# Side-chain swaps in a minibinder against a goby S100 protein

The target is an S100 protein from Gobiidae, the gobies. Its binding site is a largely helical, hydrophobic surface bordered by acidic side chains and a loop.

Target sequence: MACKSRVSDAIATLVGVFHEYASKDCEEDHFKLSKSELKELMQKELDMDNVKDPAKLDELMKELDEDGDGQVDFLEFVGLVAGMACVCNDFIELMLSEQAKSE

Starting binder, 94 residues: SIAEDKKAVEKAAKEAAEKIKKIAKKEDKDSQKYLNMAARPAVEFMKEKFKEAAAKKSKKRRTIMLFFVVNIKNLAVALVKWLLKRHKAKKAAQ

Computed backbone of the complex, before any changes:
């Protein structure tokens, strides 16, 4: 059956996208993102071009990879998304506040 | 390196503002006014998020936050488009 709630759909999409990118490299853990898989995901799903800078991507990976295996698990990926969503929410609150002042 | 990040954020903020203005040129006058109102707050928002990120005491939180603040320009454009769609729907219901 199709999911009836938009939040459930968003969660299912998030999980599905993570695994689509994590499964691309047959030689590594198929349930975790390698550095290259994370780069591809961010470029294609988040439209982020600055991940092309290897030094910036290395810095990010170093801070995300808590167990030092060179990969990003699903929990770490969700943490990234949550952080980004919080920044987006702050932006929305600012915009709605500015809109209310104009009205 | 903080100076490099600040420069990158300022560049990203200007690029976001220009993208919003380009989108606005294709819209009617009400939508143009709404979108032009968004361009200035987007620039100030990115500057404020940079200051907040730079002040983080945790290296992990600071690194992650700065990475996303520099990249927020594309999300800001998408969020402004979402706000415009919401604005038009609200107006049509009046």

All structures and outcomes described here were computed, and none was measured in an assay.

At the start, the binder's second and third helices lay against target residues including M84, V87, F91 and M95, with salt bridges to target K56, E66 and D90. Each variant was made from, and compared with, the best design so far. Swaps always refer to binder positions.

## M37R/L79I

The M37R/L79I variant was predicted to be neutral. In helix 2, arginine traded methionine's contacts with target Q99 and S102 for a hydrogen bond to S102. In helix 3, isoleucine met target C88, F91 and I92, as leucine had. Neither swap was kept.

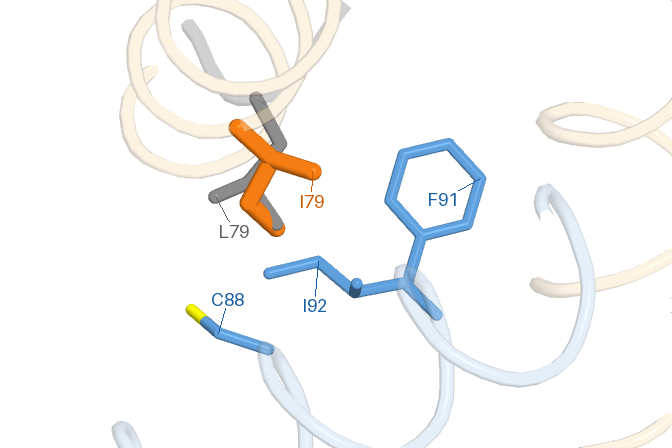
L79I beside target C88, F91 and I92, with the old side chain gray, the new one orange and target residues blue. Each close-up shows one of several predicted models, with close polar atoms joined by dashes; the discussion ignores those that don't recur across predictions.

## N74H

N74H left predicted binding about the same and was set aside. Histidine preserved the hydrogen bond from helix 3 to the backbone of target D47 and also rested against that residue. However, binder N71 lost its hydrogen bond to target N50, perhaps cancelling any gain.

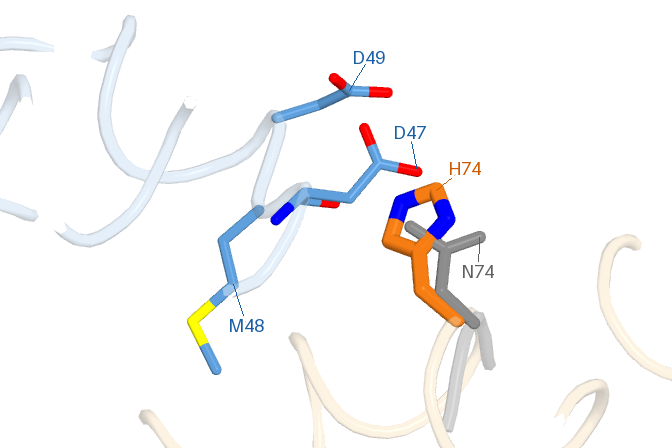
N74H near target D47, M48 and D49.

## F68I

F68I gave a far better predicted binder and was carried forward. Phenylalanine in helix 3 had contacted target L80 and M84; isoleucine reached G83 and V87 as well. Binder I72 also gained contact with target M84, although some contacts elsewhere disappeared. The compact, branched side chain probably fitted this hydrophobic surface better than a flat ring.

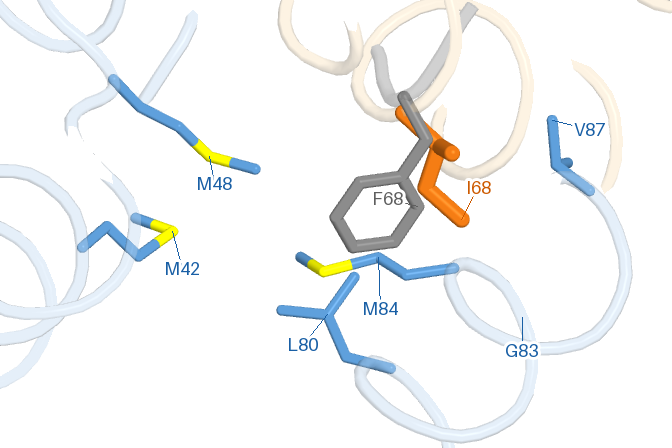
F68I among target M42, M48, L80, G83, M84 and V87.

## S1Y

S1Y was computed to be unfavorable and was dropped. At the binder's N-terminus, serine and tyrosine both only grazed target K56, so the contacts did not explain the result.

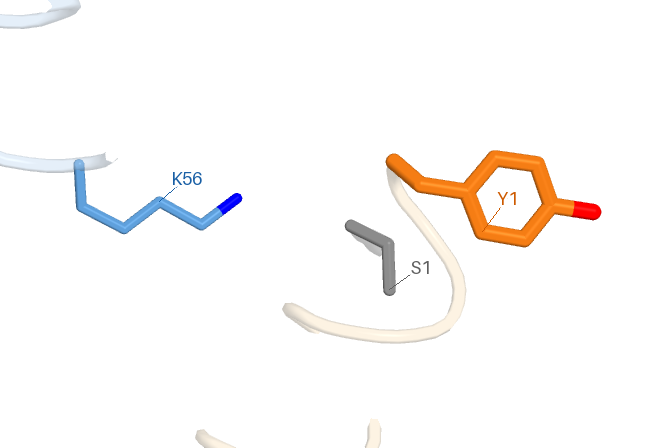
S1Y near target K56.

## K60I

With K60I, the modelled interaction got much weaker, and lysine stayed. This helix 3 lysine had lain along target E63 and formed a salt bridge with E66. Isoleucine lost the bridge and scarcely reached E63, suggesting that this acidic patch suits a long, positively charged side chain.

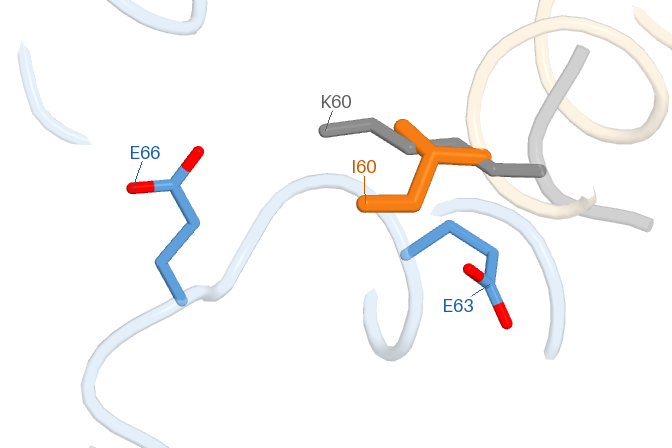
K60I beside target E63 and E66.

## R86E

R86E was predicted to be neutral and was not retained. Arginine, late in helix 3, had only brushed target L96 and Q99, and glutamate made no lasting contact. Such a peripheral location may explain why even a charge reversal was tolerated.

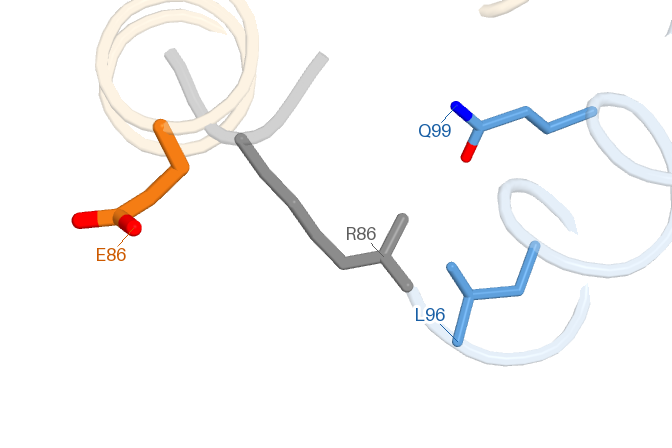
R86E with target L96 and Q99.

## T63V

T63V made little difference to the modelled interaction, so threonine remained. Both side chains sat against target E59 and E63. Valine has nearly threonine's shape but lacks its hydroxyl, which apparently contributed little at this helix 3 position.

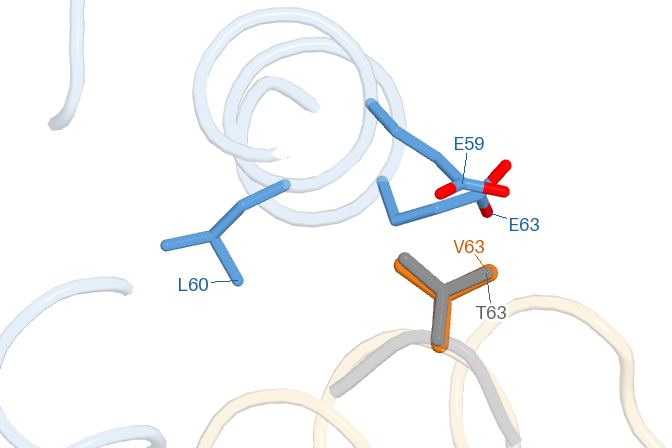
T63V beside target E59, L60 and E63.

## M37S/T63M

The M37S/T63M variant was a poorer predicted binder and was discarded. Serine gave up the contact between binder M37 and target Q99, while binder M63 still met target E59 and E63. Either the lost contact or the added bulk could have been responsible.

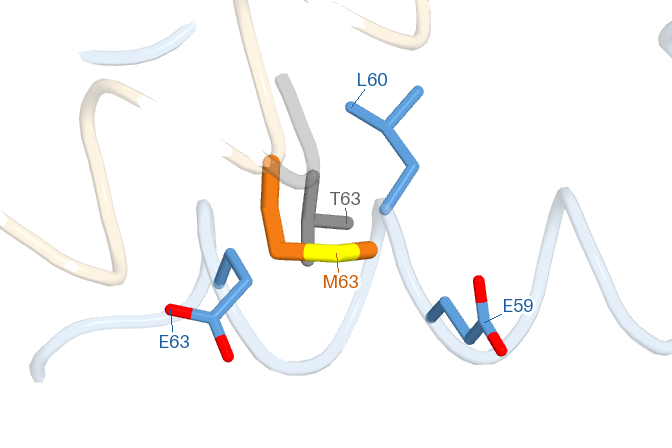
T63M beside target E59, L60 and E63.

## F45Y

F45Y was predicted to be deleterious and was not kept. Tyrosine in helix 2 retained phenylalanine's contacts with target V87, D90, F91 and L94, and added a hydrogen bond to the V87 backbone. Removing a hydroxyl from water has a cost, which that bond may not have repaid.

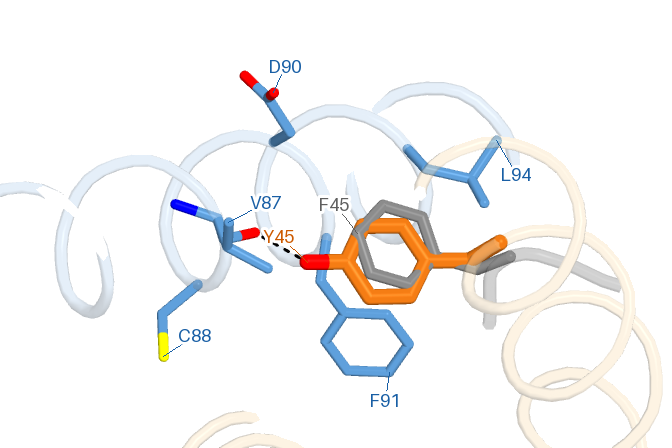
F45Y among target V87, C88, D90, F91 and L94.

## N71M

The modelled interaction got weaker with N71M, which was rejected. Methionine in helix 3 kept asparagine's contact with target M48 and extended to target M84, but binder I72 lost its own contact with M84. The longer side chain may have displaced a useful neighbor.

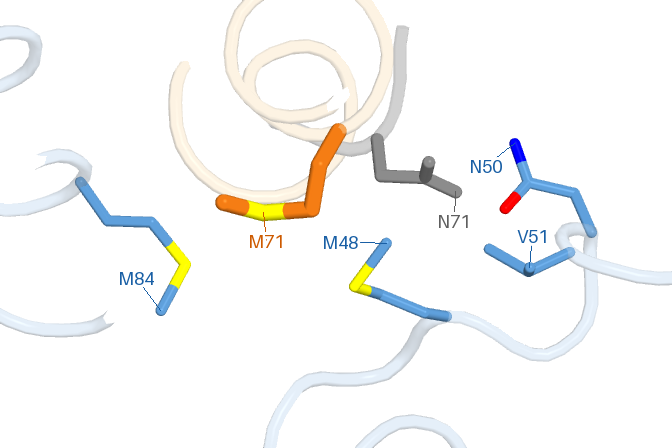
N71M near target M48, N50, V51 and M84.

## F45D/L83I

F45D/L83I was computed to be strongly unfavorable, and both swaps were dropped. Aspartate lost the ring's contacts with target V87 and F91 and brought a negative charge close to target D90. Binder I83 kept leucine's contacts with target I92 and M95 and added L96. Lost hydrophobic contact and charge repulsion were plausible causes, although this variant did not separate the swaps.

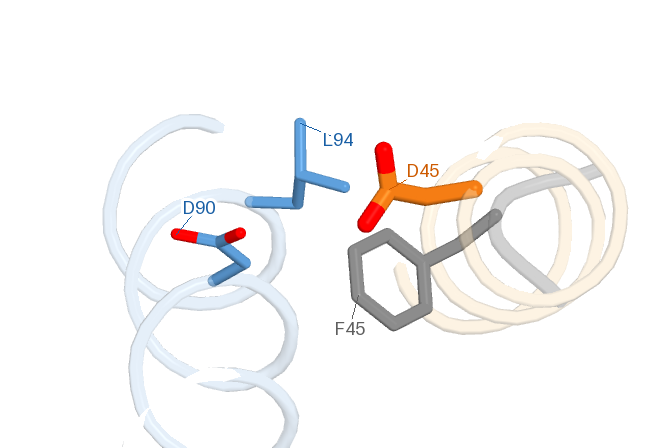
F45D near target D90 and L94, with the old binder laid onto the new pose.

## F45A

F45A produced a far poorer predicted binder, so phenylalanine stayed. Alanine still touched target L94 but no longer held V87, D90 or F91, and binder D5 lost its salt bridge with target K56. Removing the ring thus appeared costly even without introducing a charge.

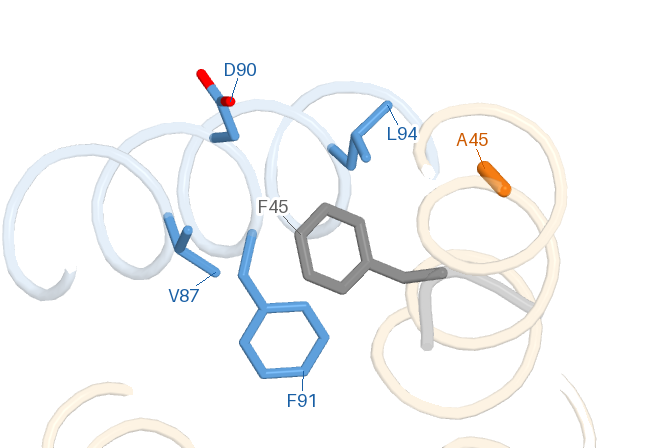
F45A with target V87, D90, F91 and L94.

## A78K

A78K was predicted to be beneficial and joined F68I in the best design so far. Alanine in helix 3 had made no stable target contact, whereas lysine came just within reach of target D47. Binder L83 gained contact with target L96, and binder N74 lost a hydrogen bond to D47. Attraction to the acidic loop may have helped, though no salt bridge appeared at the new lysine.

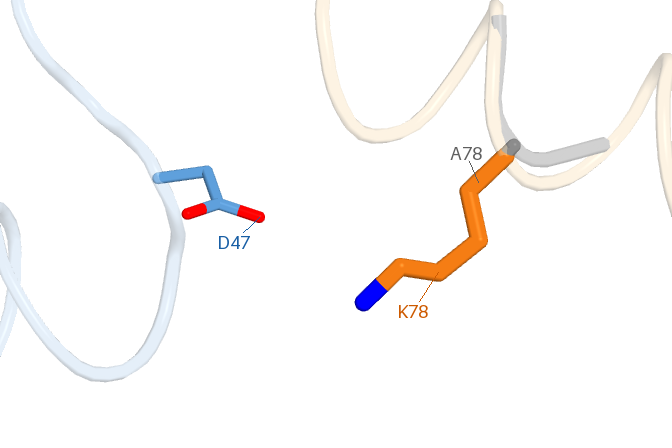
A78K near target D47.

## L79P

L79P weakened the modelled interaction and was discarded. Proline kept leucine's contacts with target C88 and I92 but lost F91, while binder I72 and L75 lost contact with target C88. Proline cannot donate a backbone hydrogen bond and probably distorted helix 3.

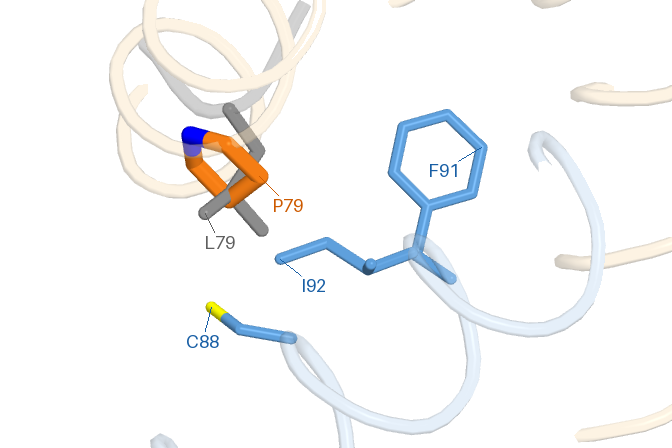
L79P beside target C88, F91 and I92.

## P41T/A76I

The P41T/A76I variant was a better predicted binder, and both swaps were carried forward. In helix 2, threonine settled against target L94 and M95, which proline had only skimmed. In helix 3, isoleucine made fuller contact with target F91 than alanine had. Binder Y34 and M37 also gained contact with target M95. A more regular helix, better hydrophobic filling or both could account for the gain.

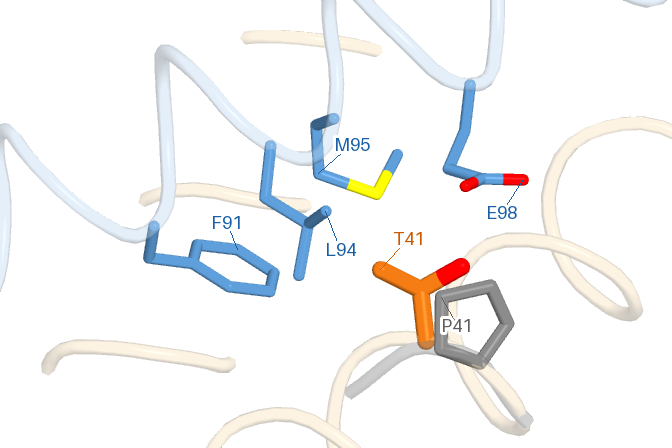
P41T near target F91, L94, M95 and E98.

## N71H

N71H was computed to be neutral and was left out. Histidine retained the contact with target M48, reached N50 and V51, and hydrogen-bonded to the N50 backbone. These additions brought no clear predicted benefit, for reasons the contacts did not reveal.

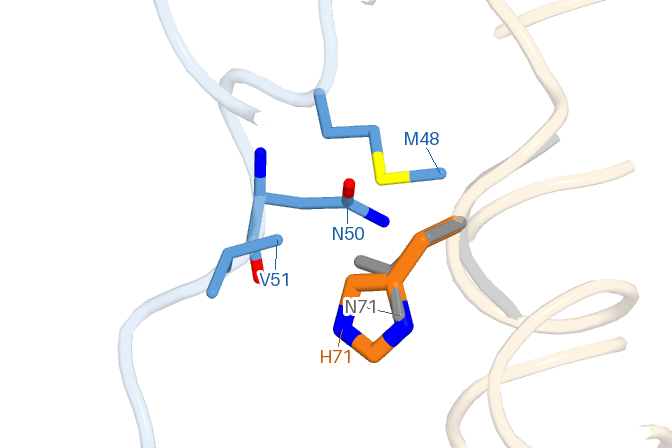
N71H beside target M48, N50 and V51.

## T63V/M65L

Predicted binding was essentially unchanged by T63V/M65L, and neither helix 3 swap was kept. Valine preserved threonine's contacts with target E59 and E63, while leucine, like methionine, only grazed target V87.

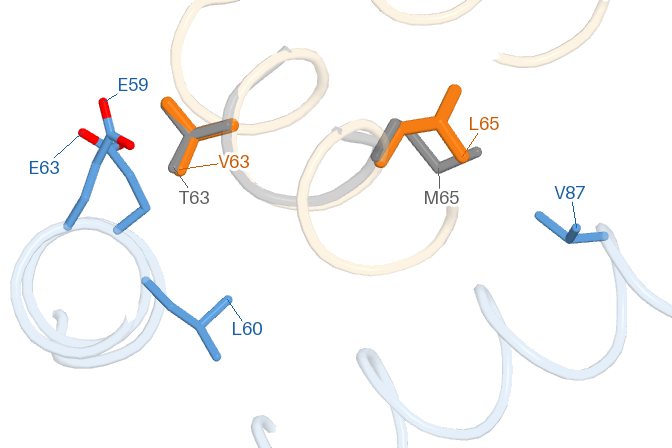
T63V/M65L with target E59, L60, E63 and V87.

## R40W

R40W was predicted to be neutral and was not adopted. Neither arginine nor tryptophan at this helix 2 position engaged the target consistently, so the large ring presumably had little to contribute. A new hydrogen bond from binder Y34 to target Q99 made no evident difference.

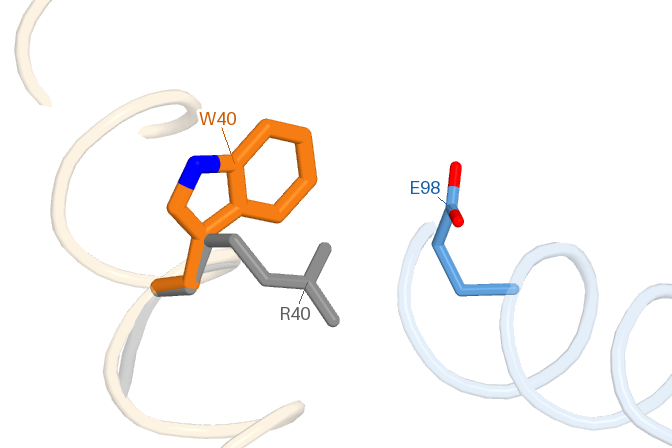
R40W with target E98.

## The design with P41T/F68I/A76I/A78K

The best design overall combined P41T/F68I/A76I/A78K. It was a far better predicted binder than the start, and its interface was modelled with confidence.

Final sequence: SIAEDKKAVEKAAKEAAEKIKKIAKKEDKDSQKYLNMAARTAVEFMKEKFKEAAAKKSKKRRTIMLFIVVNIKNLIVKLVKWLLKRHKAKKAAQ

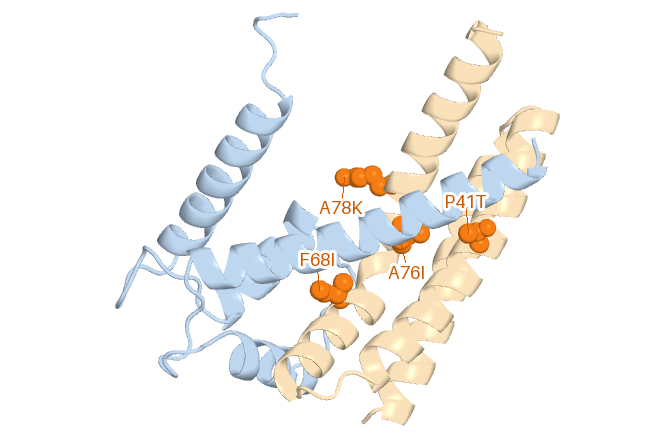
The final complex, with the target pale blue, the binder pale orange and the side chains of P41T/F68I/A76I/A78K as orange spheres.

## What this target wants from a binder

The predictions favored a closely fitted hydrophobic core. At binder position 68, isoleucine suited the surface formed by target L80, G83, M84 and V87 much better than phenylalanine. At position 45, facing target V87, F91 and L94, phenylalanine was preferred to every replacement tried. Binder T41 and I76 were favored as a pair against target F91, L94 and M95, while position 79 appeared to accept leucine or isoleucine.

Around that core, the predictions favored positive charge near acidic target residues, especially binder K60 beside target E63 and E66, and also binder K78 near target D47. Binder positions 40 and 86 tolerated large changes, position 63 accepted threonine or valine, and positions 71 and 74 accepted asparagine or histidine.

The predictions argued against removing the ring of binder F45 or adding a hydroxyl to it, replacing K60 with a hydrophobic residue, and placing proline at 79, methionine at 71 or tyrosine at 1. The M37S/T63M pair was also disfavored. Extra contacts alone did not ensure better predicted binding; shape and polarity seemed to matter more.